Varying a minibinder against a DUF3572 protein

The target is a DUF3572 domain-containing protein from Hyphomicrobiales.

Target sequence: MTKGPKNPQEVAEFVAIQALSFLASDPERLGLFLTESGIGPQTLRTAAADPKFLAGVLDFIVRDDATVKAFADASQLTPQAVANAREVLEPRWE

Starting binder: NPHPPLPGETPAERTARVTLIFFIKEVLEIVLEKLLKLIRGGADAVVIFFGPLVEDFEKSDSAVGRKAFEEVKKTKVFKEPMKYLDAFRAKNA

Modelled complex:
């Protein structure tokens, strides 16, 4: 049990921050994330300030089964927990 | 020049490597900034969440990742968390 986040939103945000750290440790996947998101050196800080940024990180992770599995293994989460965190951060209108 | 060309490296390969090092540094600072805003608990929470991140980079097979991490540790964002982590490690070595 972590000593930080207490509610579902904060737990999901923590999972997404772990995902971002995972990408930083995997330069090939980090490069793919940045390219797919259209993020360059001059726009990274602006993109990171967007409230939807962390949801975008998890969206990138969950789109590729190998990436979901690698992140889940590294963070000792299940792929379902990662997908649930993405759902919490990406609100639906319905 | 903090990132001289490596043996056999073309100028384009060097530019890509340097650019990637910069991105990794920036992402790591963003990670820590967001982590500190999210978690509560002072130095103990920093050790719990920051320690695994440091270990991952120290053990990384990625030369650019290790280089980026060595540089980010010198930034204002990372200096204080590293100080707490280093103290914890020395006490529990």

Every structure and binding outcome here is computed, not measured.

Had the binder carried F57->L, would it be predicted to hold the target more firmly?

Result: No, far less firmly. F57, in the binder's second helix, rests against target A24 and S25. Leucine reaches only S25, and binder V64 loses target P27, although binder L53 picks up S25. A flat ring may suit this patch better than a branched side chain. The start remains the running best.

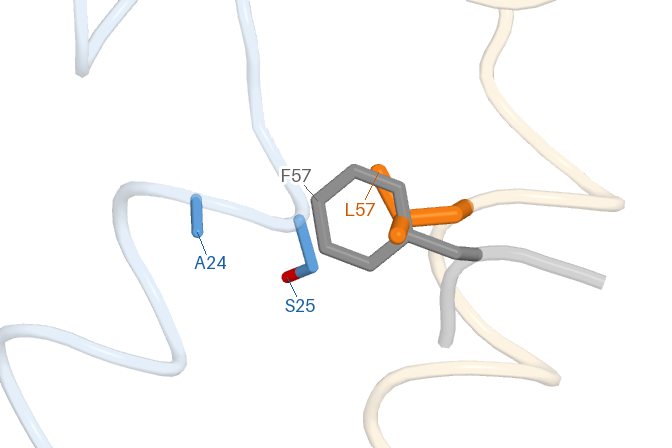
F57->L beside target A24 and S25, with the old binder laid onto the new pose, the old side chain gray, the new one orange and target residues blue. Each close-up shows one of several predicted models, with close polar atoms joined by dashes; only those that persist from model to model count as bonds in the text.

Do L20->M and F23->L together help or hurt?

Result: They help predicted binding, and both carry forward. In the binder's first helix, methionine meets target P27 just as leucine did. Binder L23 keeps target L34 and P41 but gives up G40 and L44. These contacts don't explain the gain, and neither change can take the credit alone.

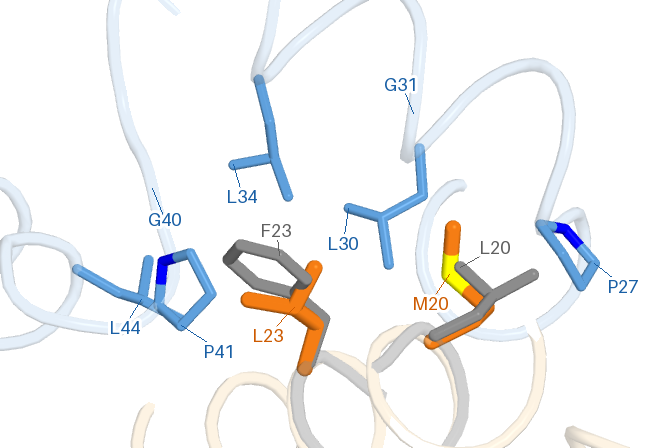
L20->M and F23->L among target P27, L34, G40, P41 and L44.

Is the design with I24->F and D44->E predicted to bind more strongly?

Result: No, it appears to bind far more weakly, and is dropped. Binder I24, in the first helix, only grazes target A24, P27 and L30, while phenylalanine presses against the latter two. In the second helix, E44 loses the salt bridge that aspartate made with target K3. Binder V64 also leaves target P27. The ring may crowd its site, though this pair alone cannot show that.

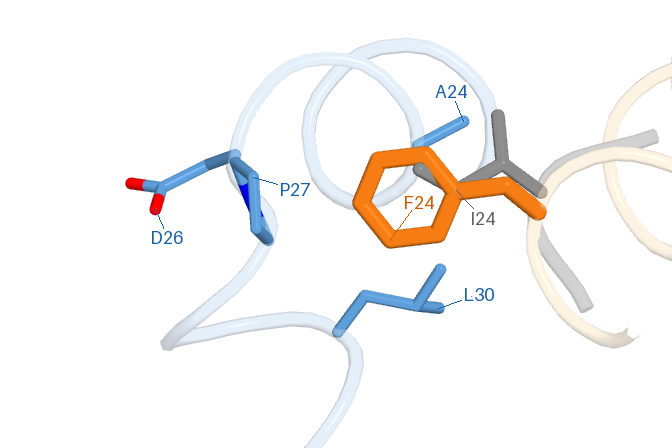
I24->F with target A24, D26, P27 and L30.

Does pairing L35->E with D44->E compromise binding?

Result: No, predicted binding is intact, but a tie leaves the running best in place. Binder E35, in the first helix, keeps leucine's contact with target F14 and adds I17. Binder E44 again lets go of target K3, this time without an overall cost, which points to I24->F as the likelier cause of the previous drop.

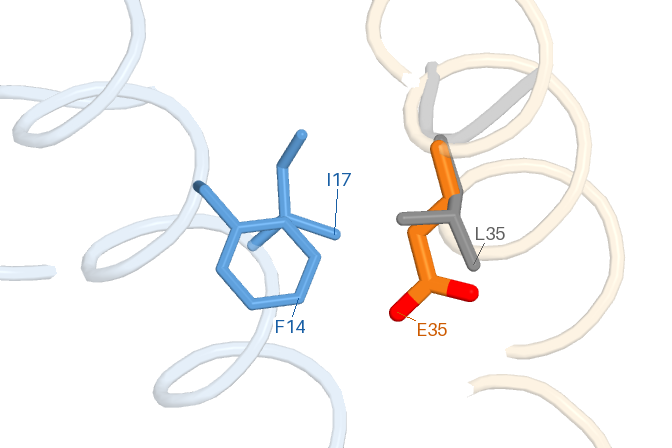
L35->E next to target F14 and I17.

Can E29->I with G41->K be regarded as beneficial for engaging the target?

Result: Yes, the pair is predicted to be beneficial, and it joins the running best. Both changes lie in the first helix. Isoleucine gives up a salt bridge with target R45. Glycine was just within reach of target K3, and lysine only brushes K6, E10 and E13. Elsewhere, binder V27, L38 and A43 gain target L44, I17 and P5 respectively, while other contacts lapse. The benefit may come from this resettling, but it cannot be assigned to either change.

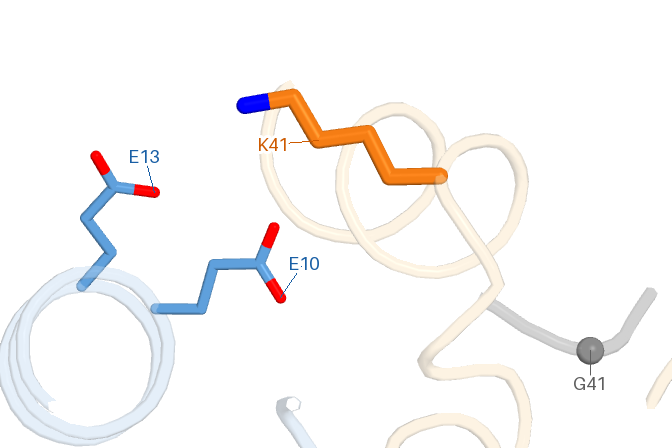
G41->K near target E10 and E13, with the old binder laid onto the new pose.

With E26->V and A43->D, would the modelled binder hold on more firmly?

Result: No, less firmly, so neither is kept. Valine, in the first helix, trades a salt bridge with target R45 for packing against L44 and R45. In the loop after that helix, aspartate loses alanine's contact with target P5. Binder I24, V27 and L38 also shed contacts, although others form. Either change, or their combination, could be responsible.

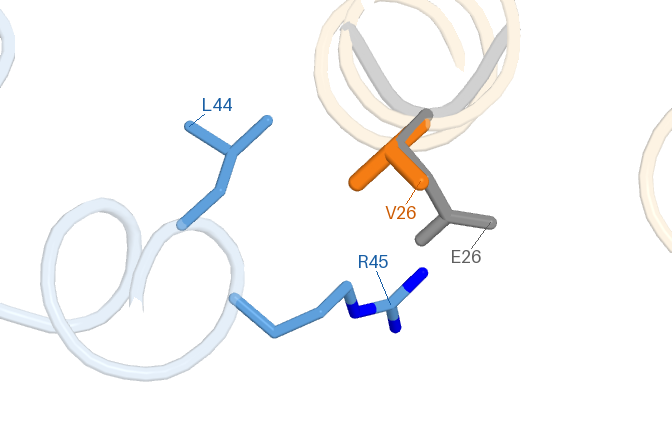
E26->V alongside target L44 and R45.

Does P52->K help or hurt?

Result: It helps in the prediction, and this design becomes the running best. Proline, in the binder's second helix, has no lasting contact with the target, whereas lysine hydrogen-bonds to the backbone of target A74. Binder K41 also forms a salt bridge with target E10. The new bonds plausibly contribute, and replacing proline, which lacks a backbone amide hydrogen, may steady the helix too.

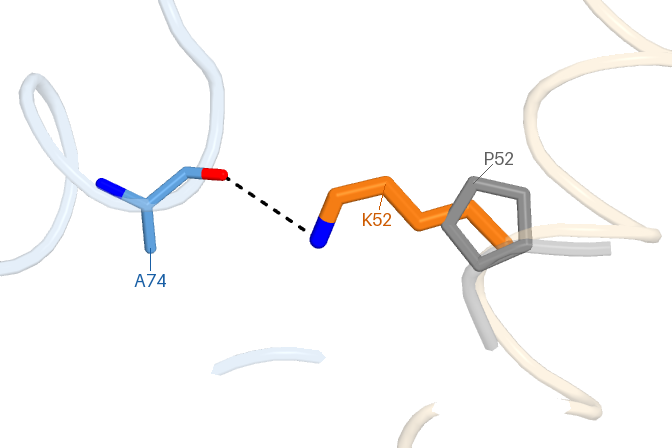
P52->K with target A74.

Is the design with A43->D and F57->H predicted to bind more strongly?

Result: No, it appears comparable, and is set aside. Binder D43 keeps target P5 and adds G4, but sits near the like charge of E10. Histidine gives up target A24, keeps S25 and hydrogen-bonds to the backbone of S21. That histidine is tolerated where leucine was costly fits a preference for a flat ring at binder position 57.

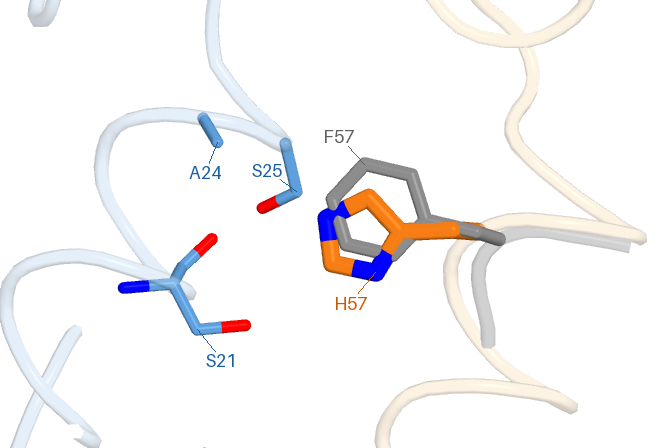
F57->H beside target S21, A24 and S25.

Do L38->F and F49->S compromise binding?

Result: No, computed binding holds level, and the running best stands. Binder F38, in the first helix, keeps target E10 and exchanges F14 for P5 and I17. In the second helix, the small S49 retains target F14 but no longer reaches Q18 or S21. Binder K37 gains a salt bridge with target E13, so gains and losses may cancel.

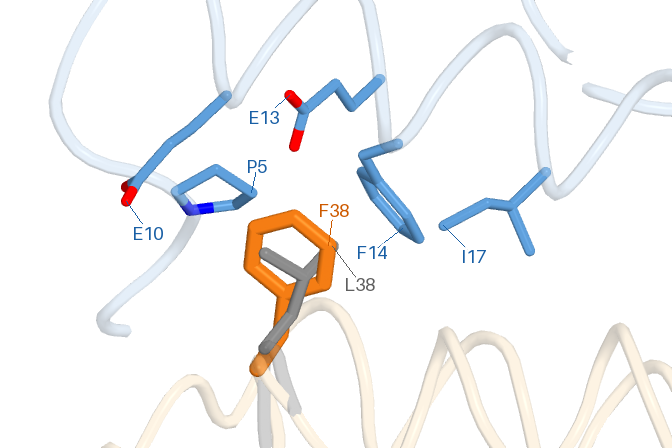
L38->F among target P5, E10, E13, F14 and I17.

Can L23->F with K34->I be counted as beneficial?

Result: No, the pair is inconsequential in the prediction and is not kept. Restoring binder F23 recovers target G40 and L44. Further along the first helix, isoleucine preserves lysine's packing against target I17 and L54 but cannot make its hydrogen bond to the backbone of A48. Binder position 23 seems to accept either hydrophobic residue, though the second change could mask a difference.

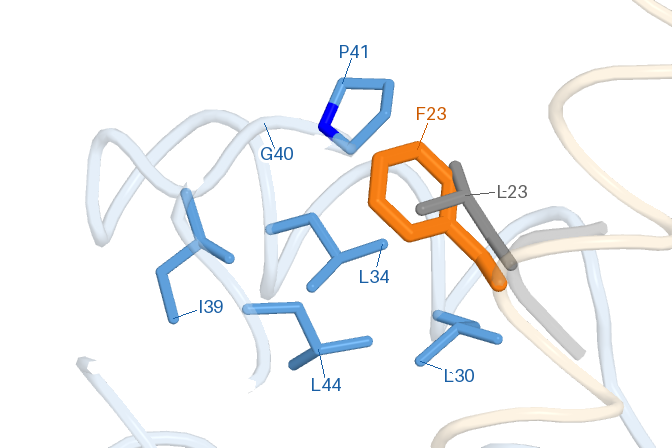
L23->F with target L30, L34, G40, P41 and L44.

Had the binder carried F22->Y, would its predicted hold be firmer?

Result: No, about as firm as before, so F22 stays. Either ring, projecting from the first helix, lies against target P41, and the added hydroxyl finds no target partner. The salt bridge between binder E26 and target R45 disappears without evident cost, suggesting that it is dispensable.

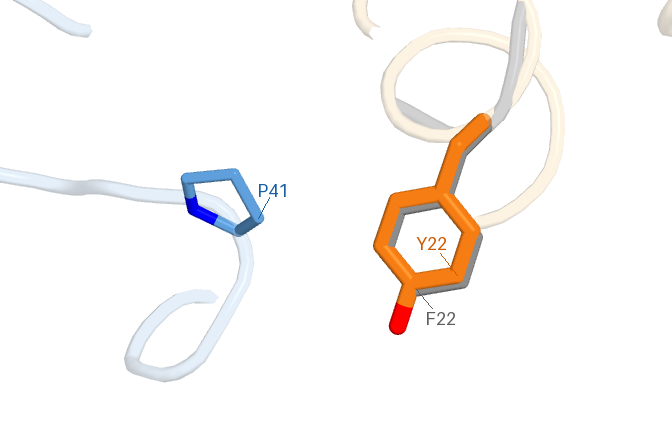
F22->Y next to target P41.

Do M20->W and G42->W help or hurt?

Result: They hurt predicted binding badly, and both are discarded. Binder W20 extends from target P27 to L30 and G31. In the loop, glycine scarcely met target K3, while W42 spreads over K3, G4, P5, E10 and F14 and hydrogen-bonds to E10. However, binder A43 loses target P5, and binder D44 loses its backbone hydrogen bond with target K3. The bulk may displace the target's N-terminal loop, though either tryptophan could be at fault. More contact need not mean a better fit.

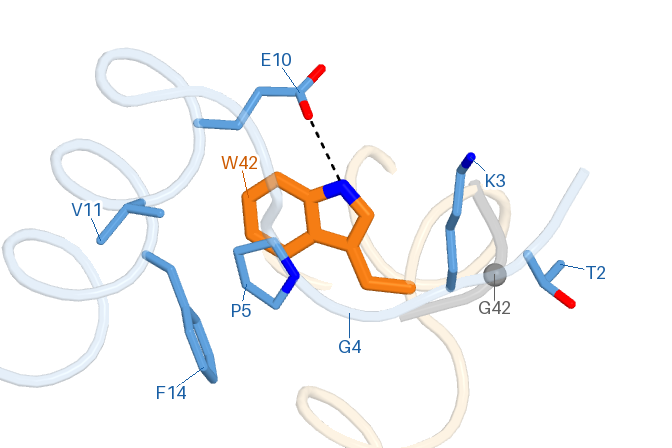
G42->W among target K3, G4, P5, E10 and F14.

Is the design with K34->Q and V46->A expected to bind more strongly?

Result: No, it looks comparable, leaving the running best unchanged. Glutamine keeps target I17 but loses L54 and the hydrogen bond to A48. In the second helix, alanine withdraws from target P5 and only skims F14. Neighbouring binder A45 now meets that ring, perhaps making up some of the loss.

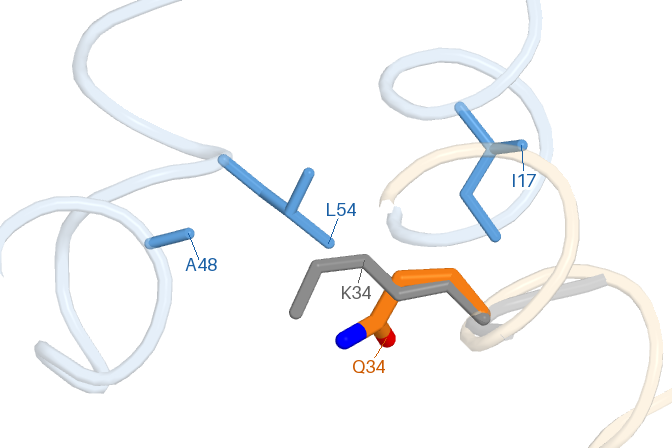
K34->Q with target I17, A48 and L54.

Does V46->I compromise binding?

Result: No, modelled binding is intact but no better, so valine remains. Isoleucine touches the same target residues, P5 and F14, and its extra carbon finds no new partner. Together with the alanine design, this suggests some latitude in size at binder position 46.

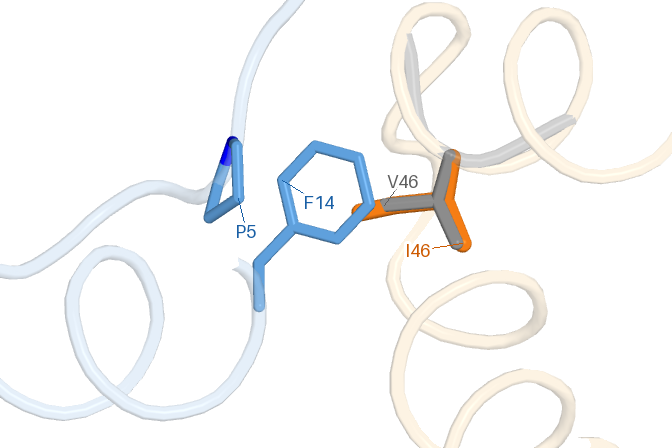
V46->I beside target P5 and F14.

Can I24->Y be regarded as beneficial for engaging the target?

Result: No, it is predicted to be highly detrimental, and isoleucine stays. Like phenylalanine earlier, tyrosine turns a light touch on target P27 and L30 into close packing. Meanwhile binder V27, L28 and F57 lose target L44, A24 and S25 respectively. This time the change stands alone, strengthening the inference that a large ring here pushes the surrounding interface out of place.

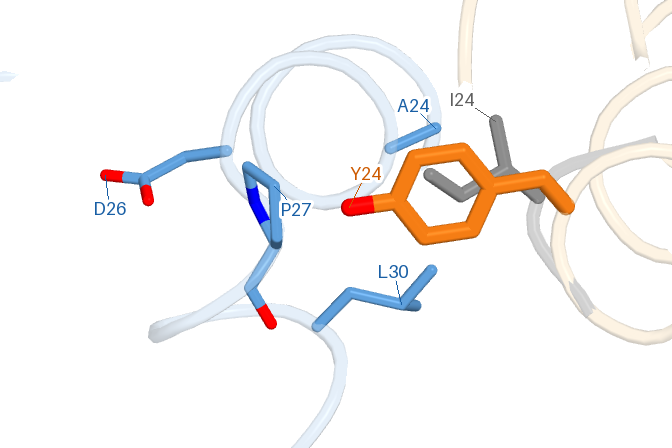
I24->Y with target A24, D26, P27 and L30.

With L23->V and K41->D, would the binder be expected to hold on more firmly?

Result: No, about as firmly as before, and neither carries forward. Valine keeps target L34 and P41 and adds L30. Aspartate replaces the salt bridge to target E10 with a nearby like charge, but gains a backbone hydrogen bond with target K6. Tolerance of this reversal suggests that the positive charge on binder K41 is not essential.

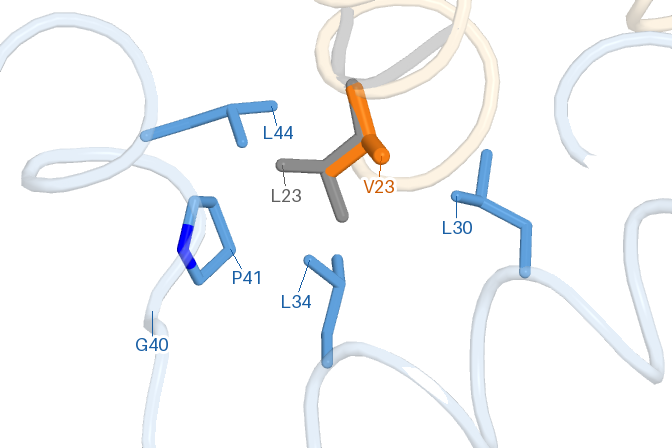
L23->V among target L30, L34, G40, P41 and L44.

Do E26->S and D44->L help or hurt?

Result: Neither, according to the prediction, so the running best holds. Serine loses the salt bridge with target R45 and merely grazes L44. Leucine adds contact with target T2 and preserves the hydrogen bond with K3. That bond joins the two backbones, which is probably why it survives such a different side chain.

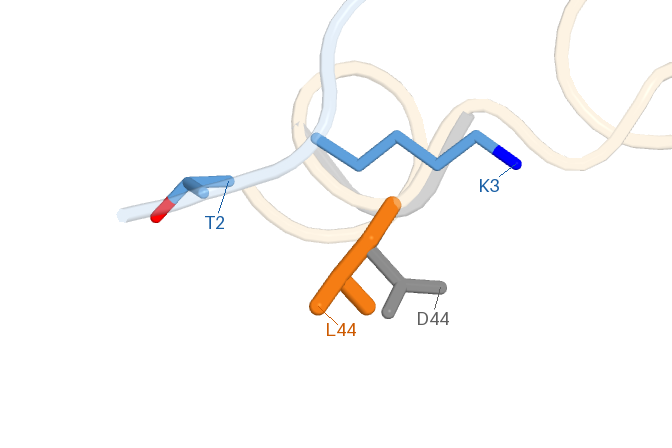
D44->L next to target T2 and K3.

Is the T19->Y design predicted to bind more strongly?

Result: No, it appears comparable, and threonine is retained. Binder T19, in the first helix, hardly reaches target P41, while tyrosine lies against it. Aromatic rings often pair well with proline, but binder V27 loses target L44, possibly offsetting any benefit.

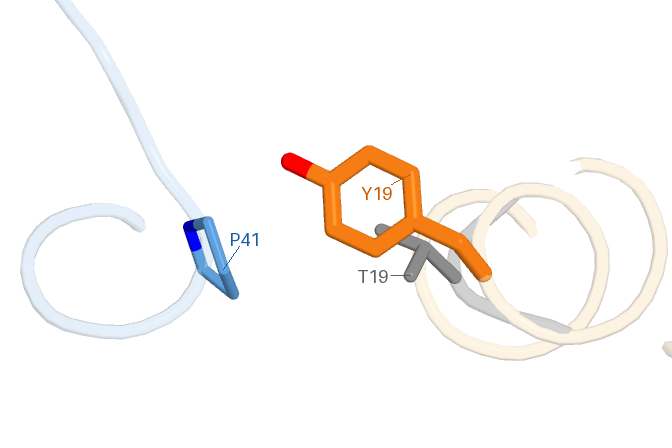
T19->Y beside target P41.

Does A43->S compromise binding?

Result: No, predicted binding is about the same, and alanine stays. In the binder's loop, serine keeps the contact with target P5 and adds a hydrogen bond to the backbone of K3. Such a bond may bring little when it merely replaces bonds to water.

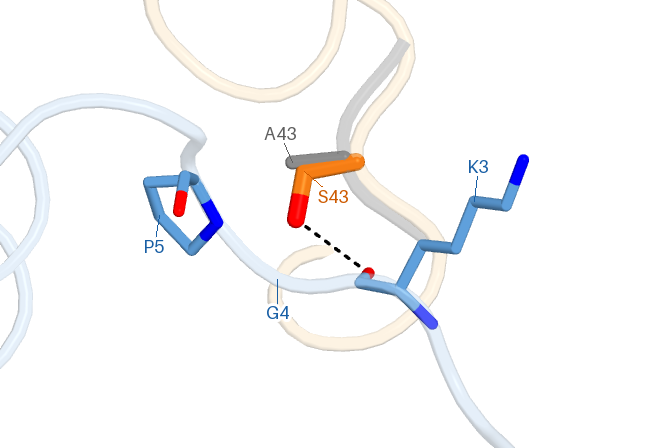
A43->S with target K3, G4 and P5.

The best design overall carries L20->M, F23->L, E29->I, G41->K and P52->K. It is predicted to bind far better than the start, and its interface is modelled with confidence.

Final binder: NPHPPLPGETPAERTARVTMIFLIKEVLIIVLEKLLKLIRKGADAVVIFFGKLVEDFEKSDSAVGRKAFEEVKKTKVFKEPMKYLDAFRAKNA

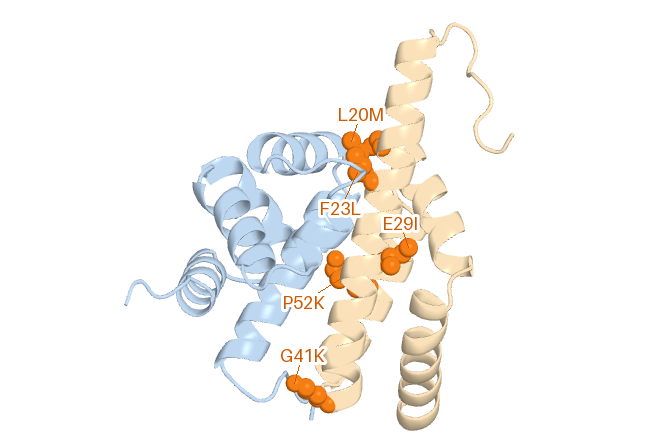
The whole final complex, with the target pale blue, the binder pale orange and side chains that differ from the start as orange spheres.

The predictions favor a binder whose first helix presents a largely hydrophobic face. Binder M20, F22 and L23 cover target P27, L34 and P41. Binder V27, L28, I30 and V31 meet the surface around target L20, A24 and L44, and binder K34, L35 and L38 continue onto target I17 and F14. The middle group was never varied, so its importance is inferred from contacts alone. From the second helix, V46 and F49 also meet target F14, while the backbone at positions 44 and 45 pairs with target K3.

The clearest predicted preferences in the binder are a compact side chain such as isoleucine at 24, a flat ring at 57, and lysine over proline at 52, within reach of target A74. M20 with L23, and I29 with K41, are favored only as pairs. The salt bridges to target R45 and E10 look optional, and binder positions 23, 34 and 46 accept several side chains. What the predictions advise against is an aromatic ring at 24, leucine at 57, tryptophans at 20 and 42 together and, less severely, V26 combined with D43.